# Reading an antibody interface on a bAvd-like domain

The target was a bAvd-like domain-containing protein from the Parcubacteria group, possibly a single domain of it: MINDPNKLSGQFSIDIPIFKKTYDFMREFYIFELDFPKKDRYTLGQRCEFYIVDILEGIMMAAQTEKSRKLQILEGVSNKLDLLKVFIRLSADLKILSDKRYVVCQNHLQEIGRMLGGWIRSVRE

The starting binder was an antibody Fv, made of heavy and light variable domains: VH: EVQLVQSGAEVKKPGESLKISCKGSGYDFTRRKLGWVRQMPGKGLEWMGLISPSWNFIEYSPSFQGQVTISADKSITTAYLQWSSLKASDTAMYYCARIGFGFHPGLDSWGQGTLVTVSS VL: DIVMTQTPLSSPVTLGQPASISCRSSQSLVYFEIFTQLSWLQQRPGQPPRLLIYEASKRYSGVPDRFSGSGAGTDFTLKISRVEAEDVGVYYCMQGKSSPYTFGGGTKVEIK

Structure prediction before any mutation:
Amino acid sequence: MINDPNKLSGQFSIDIPIFKKTYDFMREFYIFELDFPKKDRYTLGQRCEFYIVDILEGIMMAAQTEKSRKLQILEGVSNKLDLLKVFIRLSADLKILSDKRYVVCQNHLQEIGRMLGGWIRSVRE
Amino acid sequence: EVQLVQSGAEVKKPGESLKISCKGSGYDFTRRKLGWVRQMPGKGLEWMGLISPSWNFIEYSPSFQGQVTISADKSITTAYLQWSSLKASDTAMYYCARIGFGFHPGLDSWGQGTLVTVSS
Amino acid sequence: DIVMTQTPLSSPVTLGQPASISCRSSQSLVYFEIFTQLSWLQQRPGQPPRLLIYEASKRYSGVPDRFSGSGAGTDFTLKISRVEAEDVGVYYCMQGKSSPYTFGGGTKVEIK
């Protein structure tokens, strides 16, 4: 967990590490996508990109929103992350993503999931 | 071409209910957030709240929480602003505006406005 | 709430001369070190507002290049390099970083 002075003051900053990890994943996935067969890039690849962008948007919406309303958005982000995991797994099953690159993606997504779970817990109490 | 078309001007008495509309066209209504802005006569702009149809999410400015209801009907790409009991102080111009994509904070398309006049 | 303070309240300008409008926020409007949540709106007399500038400095589609935005953090400026008659109206800054979104008090630009 990143040391952040705003955590000590009670300010909301938990979104920044999650946003950064998701943004870094999008950048890396875009690079991996360059090696997708052309047909898969514009179908499966594009689907994954839409979920990643939706997750980034949801994180920012939750950051802008009052604590009492954040849970609804964060649960939506969690659902989109789960769907992204399915499509990343499908990419590996279809041999579009190498086993090595799948592990890289899985590690990113699991870390994002842990941080999101912590945020959801903090909003509940 | 992106358009937000609002319902016509209203003249009401205190205590009456009112529902005004904003119909969006020329874009994917469900993928964009839409906000409501009040402008009292001779005054500046005030944020009332927003709706995100795709996130099934509504947020109100604290000043307007409990005073109005924001809603939408995705099937006819229309957002609504509703009062259960109008006050004379609700006399104002009401605008709907589309919120920018992603991290873009601008209100990039605006309705023509609905003038609401509340007098006894 | 983030307070947005605009100056001047009124800016009478000779046709063809520049105008400059200042906006200050009570908190930084930067998200993730690179996204500035500040926009500028123009409201001509009798018309709805329209977007001029987003992300502090990016001109919205169809906005003339005589409009430019600058600034970072908490201090922002809208400049009109050569004021035209059609530029008469009220200009607002707006922050979209934190709910509730808030506007500056407005700056009236008029031809003297």

Binder residues carry the prefix H: or L:, and target residues have none. Numbering runs sequentially along each chain and follows no antibody scheme. Nothing here was measured: all structures and outcomes were computed.

The site was mostly helical, mixing hydrophobic side chains such as F19, M60, M61 and I73 with polar ones such as D54, E57 and Q64. In the starting model, CDR-H2 covered M61 and I73, CDR-H3 lay near V53 and L56, CDR-L1 gathered around F19, and CDR-L3 formed hydrogen bonds with Q64.

## The light chain at Q64 and F19

The first replacement, L:S99T, added a methyl group to a CDR-L3 serine whose backbone was hydrogen-bonded to that of Q64. The sequence containing it was predicted to bind about as tightly as the start, which remained the current lead. Threonine kept that bond and added another to the Q64 backbone, a reminder that an extra hydrogen bond need not bring a gain.

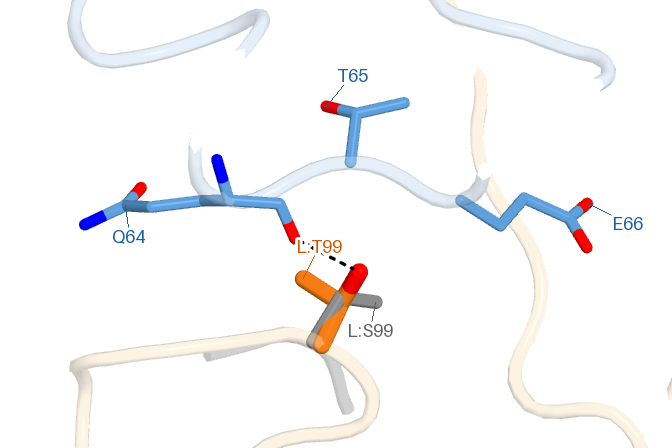
L:S99T beside Q64, T65 and E66, with the old side chain gray, the new one orange and target residues blue. Throughout, dashed lines are the polar contacts of just the one model drawn; the text counts only contacts that most of the models share.

L:F35H exchanged a CDR-L1 phenylalanine resting against F19 for a smaller, more polar ring. This binder was predicted to underperform the current lead by a wide margin. It could not be placed on the target with confidence, so no new contacts could be read. A plausible inference is that F19 needs a nonpolar partner here.

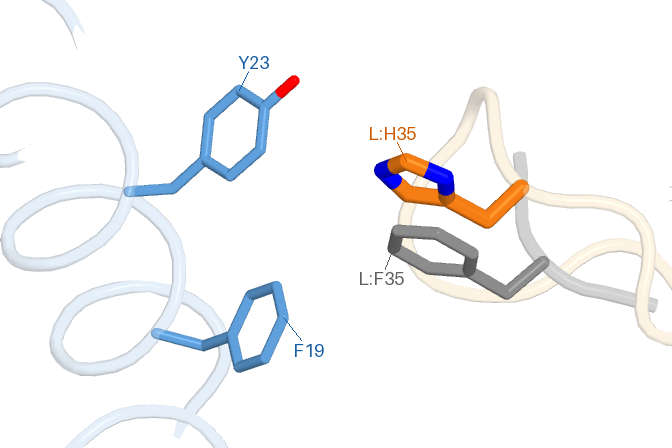
L:F35H with target residues F19 and Y23.

## CDR-H3 and CDR-L3 along the central helix

H:G102L put a side chain on a CDR-H3 glycine that had made no consistent contact with the target. If tested, it would be expected to come out ahead of the current lead, and it was carried forward. Leucine lay against L56, E57 and M60, while neighbouring H:F103 gave up L56. It probably filled space that glycine had left open, burying nonpolar surface.

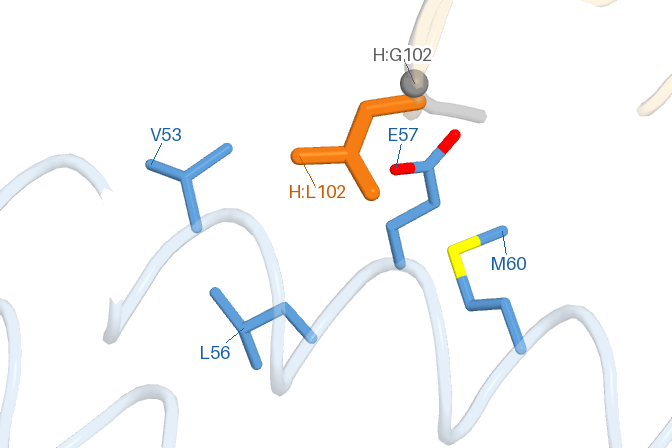
H:G102L with target residues V53, L56, E57 and M60.

On that background, L:S99Y replaced the CDR-L3 serine, which now only grazed Q64. Set against the current lead, the variant showed superior predicted binding, so the lead became H:G102L/L:S99Y. Tyrosine made the backbone-to-backbone bond and a further hydrogen bond with Q64, and leaned on both Q64 and T65. Elsewhere, H:K33 gained a salt bridge to E57. The larger side chain likely helped by covering surface beyond the reach of serine or threonine.

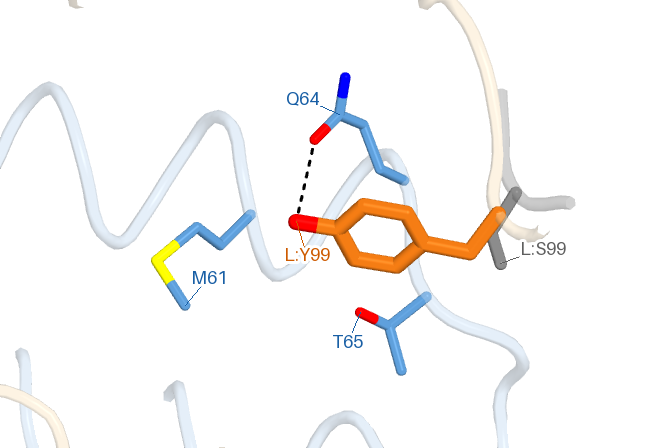
L:S99Y with target residues M61, Q64 and T65.

## Packing around M60, M61 and I73

H:F57A removed a CDR-H2 ring that sat against M61, R69 and I73. With this replacement, the binder was predicted to bind worse, and the lead stood. Alanine reached only I73, the binder shifted on the target, and H:W55 traded its hydrogen bond with E57 for a backbone bond to Q72. The ring probably helped to seat the whole loop.

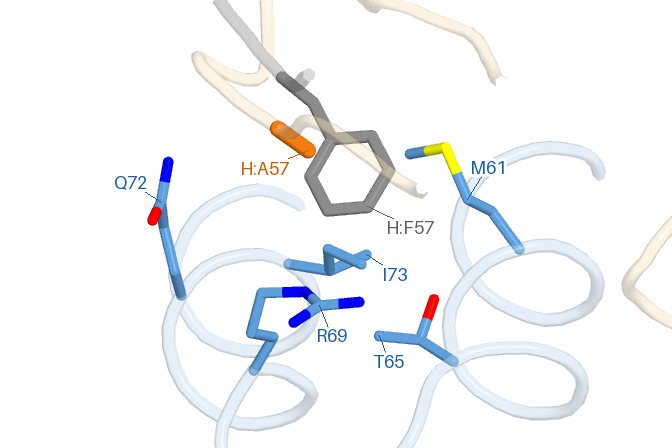
H:F57A with target residues M61, R69 and I73.

L:Y99L replaced the tyrosine that bonded to Q64 and covered Q64 and T65. Predicted affinity was essentially unchanged, and tyrosine stayed. Leucine lost the hydrogen bonds but still pressed against Q64, while L:Y31 moved its contacts toward D15, I16 and F19. This suggested that packing mattered more than hydrogen bonding at this position.

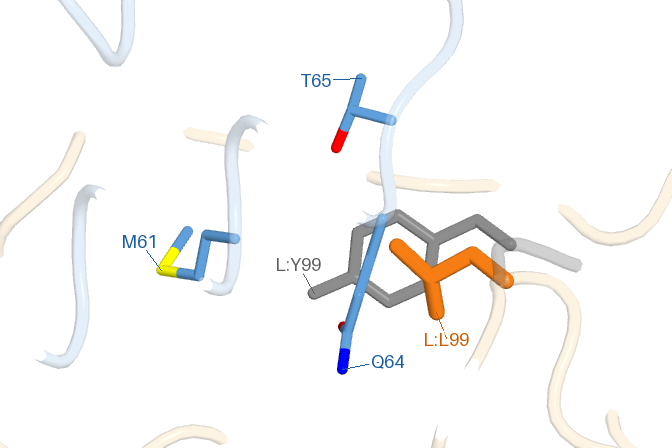
L:Y99L with target residues M61, Q64 and T65.

H:F57T put a small, branched, polar residue in place of the ring on M61, R69 and I73. The sequence containing it bound more loosely in the prediction and was set aside. Threonine touched Q72 instead, and a new salt bridge from H:E59 to R69 did not make up the difference. Like alanine, it seemed too small to cover the hydrophobic patch.

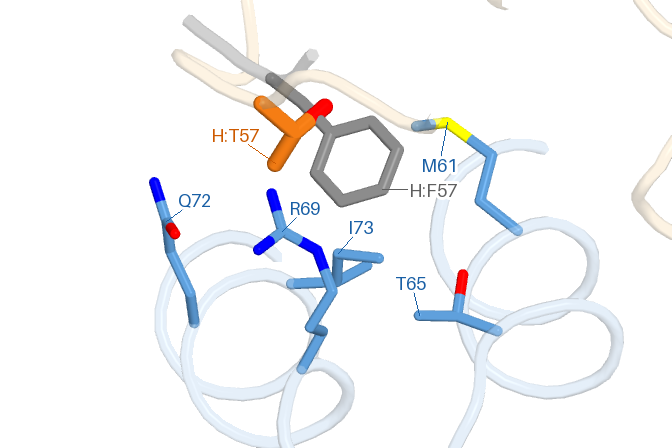
H:F57T with target residues M61, R69, Q72 and I73.

H:L102Y enlarged the CDR-H3 residue lying on L56, E57 and M60. The binder was predicted to roughly match the current lead, which kept leucine. Tyrosine contacted V53 and E57, H:F101 lost V53, and H:F103 regained L56. The loop apparently shared out much the same surface among different side chains.

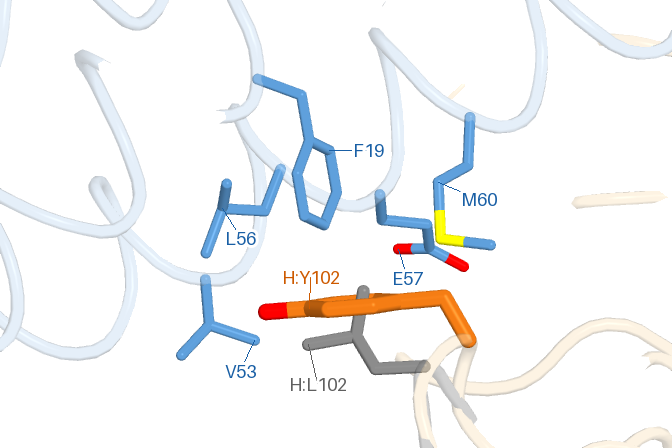
H:L102Y with target residues V53, L56, E57 and M60.

H:F57E introduced a negative charge where phenylalanine met M61, R69 and I73. In a test, it would be expected to fall far behind the current lead, and it was dropped. The model gave no reliable placement for this binder. Although R69 might look like a partner for glutamate, losing the ring and putting a carboxylate against methionine and isoleucine probably cost more than a salt bridge could repay.

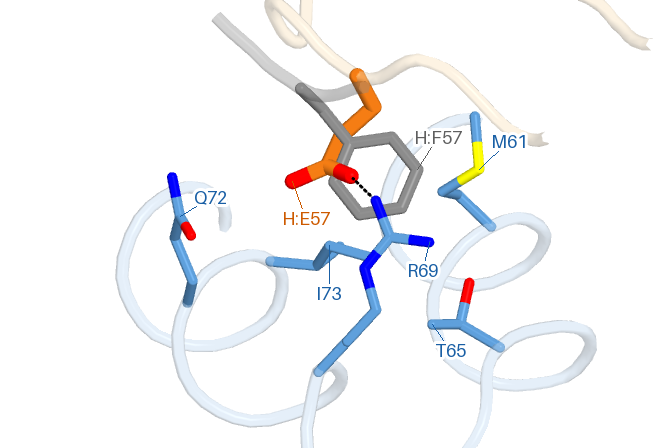
H:F57E with target residues M61, T65, R69 and I73.

## The CDR3 loops near Q64 and V53

L:S98D placed a negative charge at a CDR-L3 position that only brushed Q64. Compared with the current lead, its predicted binding was indistinguishable, and serine was retained. Aspartate also made little contact with Q64, although H:F103 picked up M26 elsewhere. The position was probably too peripheral for the charge to matter.

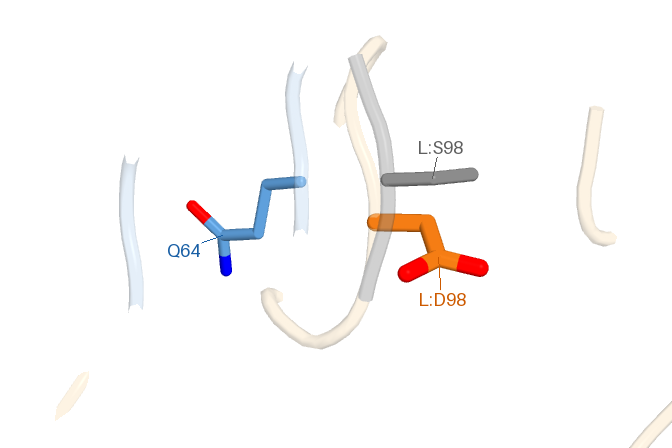
L:S98D with target residue Q64.

H:F101Y added a hydroxyl to the CDR-H3 ring resting on V53 and E57. With this change, the binder was expected to bind about equally well, so the lead did not change. Tyrosine held on to V53 but not E57. Either ring seemed adequate to cover the valine.

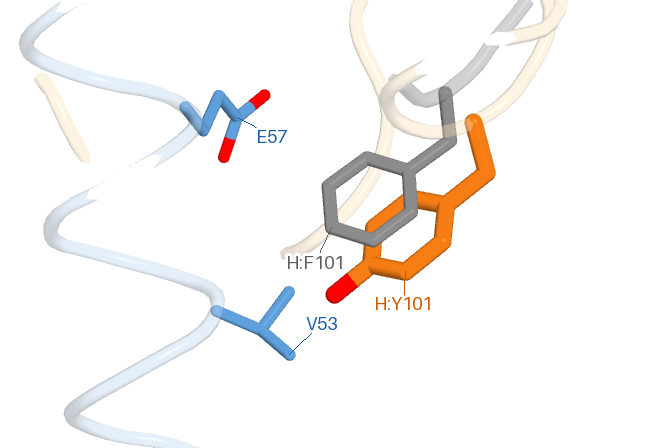
H:F101Y with target residues V53 and E57.

In the light chain, L:Y101S shortened a CDR-L3 residue that hydrogen-bonded to Q64. Computed affinity after the replacement was about the same, and tyrosine was kept. Serine had no lasting contact with the target, while H:E59 gained a salt bridge to R69. Either the lost bond was worth little or the new bridge offset it; the contacts could not distinguish these explanations.

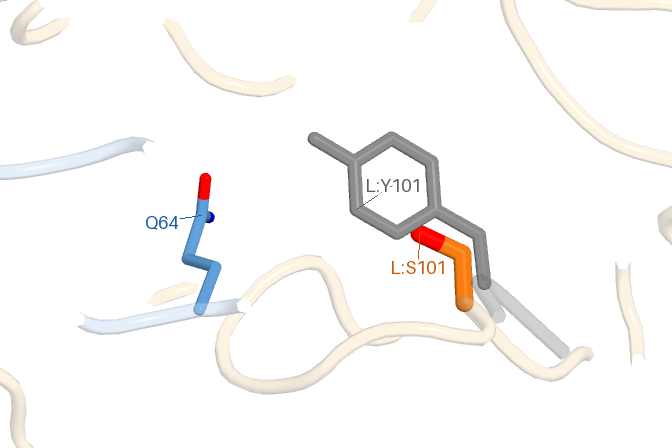
L:Y101S with target residue Q64.

## Aromatic positions in CDR-L1, CDR-H2 and CDR-L3

L:F32R replaced a CDR-L1 ring that, in the current lead, nestled among D15, I16, F19, I59, M60 and A63. The resulting sequence was predicted to bind far more loosely and was not kept. Arginine retained only I16, and L:Y99 lost its backbone bond to Q64. A flexible, charged side chain was probably a poor fit for this largely nonpolar hollow, even with D15 nearby.

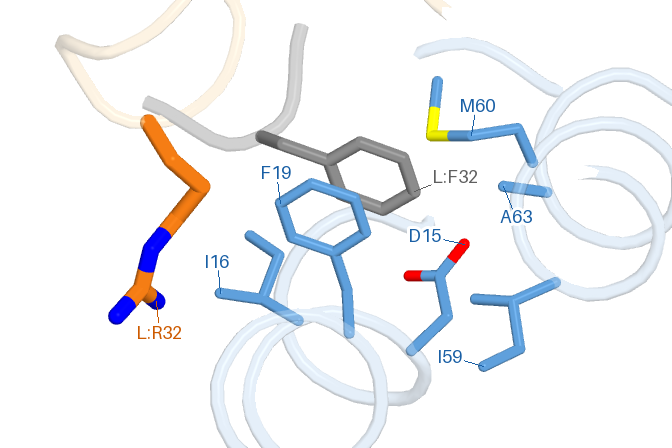
L:F32R with target residues D15, I16, F19, I59, M60 and A63.

H:W55S removed a CDR-H2 tryptophan that hydrogen-bonded to E57 and spread across E57, G58, M61, I73, G76, V77 and K80. The binder underperformed the current lead in the prediction, so tryptophan stayed. Serine scarcely reached Q72, the binder moved, and H:N56 lost its backbone bond to Q72. Glycines such as G58 and G76 leave shallow depressions on helices, which a broad indole could likely fill and serine could not.

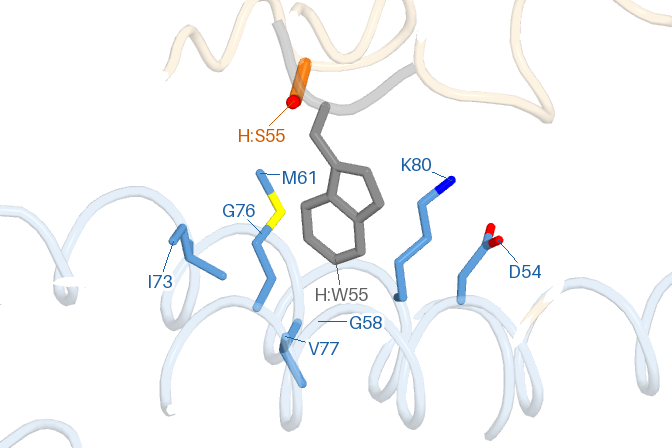
H:W55S with target residues G58, M61, I73, G76, V77 and K80.

L:Y31Q replaced a CDR-L1 tyrosine that bonded to the M60 backbone and lay against M60, A63 and Q64. If tested, it would be expected to come out far ahead, and it became the current lead. Glutamine rested on M60 and hydrogen-bonded to Q64, while L:Y99 gave up a hydrogen bond to that residue. Along the loop, L:E33 now reached K20, L:I34 reached F19 and L:F35 reached M60. Tyrosine had switched partners repeatedly in earlier variants, so the slimmer glutamine may have let the whole loop settle closer.

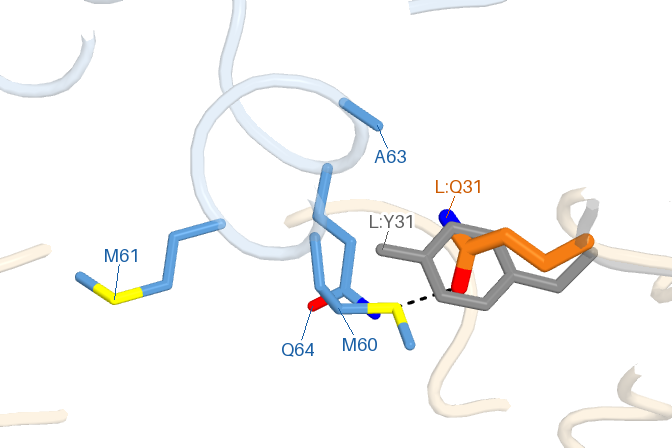
L:Y31Q with target residues M60, M61, A63 and Q64.

L:Y99N put a short amide in place of the ring covering Q64 and T65, at a position still bonded backbone to backbone with Q64. Set against the new lead, the variant showed inferior predicted binding and was discarded. Asparagine preserved the backbone bond but lost the packing, and the salt bridge from H:K33 to E57 disappeared. This fitted the earlier pattern, in which tyrosine and leucine covered Q64 and the smaller polar residues did not.

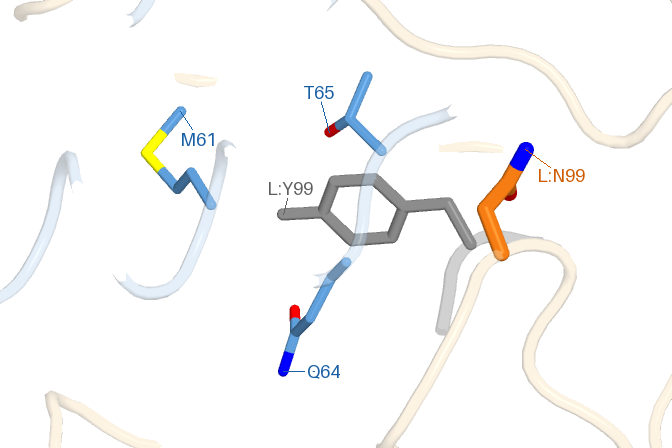
L:Y99N with target residues M61, Q64 and T65.

## The interface as a whole

The best design in the series, predicted to bind far better than the start, was H:G102L/L:Y31Q/L:S99Y: VH: EVQLVQSGAEVKKPGESLKISCKGSGYDFTRRKLGWVRQMPGKGLEWMGLISPSWNFIEYSPSFQGQVTISADKSITTAYLQWSSLKASDTAMYYCARIGFLFHPGLDSWGQGTLVTVSS VL: DIVMTQTPLSSPVTLGQPASISCRSSQSLVQFEIFTQLSWLQQRPGQPPRLLIYEASKRYSGVPDRFSGSGAGTDFTLKISRVEAEDVGVYYCMQGKSYPYTFGGGTKVEIK

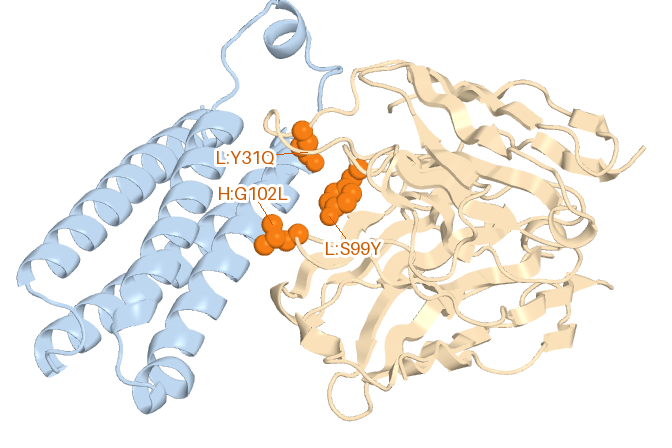
The whole final complex, with the target pale blue, the binder pale orange and the side chains that differ from the start as orange spheres.

The predictions favored aromatic cover on two hydrophobic patches: H:W55 and H:F57 around M61 and I73, and L:F32 and L:F35 around F19 and M60. Beside those rings, they preferred glutamine to tyrosine at L:31, and a side chain large enough to lie against Q64, either tyrosine or leucine, at L:99. At H:102, leucine was favored over glycine and tyrosine did about as well, although leucine's contacts were not evident in the final model. Salt bridges from H:R31 to D54, H:K33 to E57 and L:E33 to K20 accompanied this packing, but no variant isolated their worth.

H:101, L:98 and L:101 each tolerated the replacement tried there. The changes to avoid, by these predictions, were shrinking the CDR-H2 rings, putting a small polar residue at L:99 and, above all, introducing a charge at H:57 or L:32 or a histidine at L:35.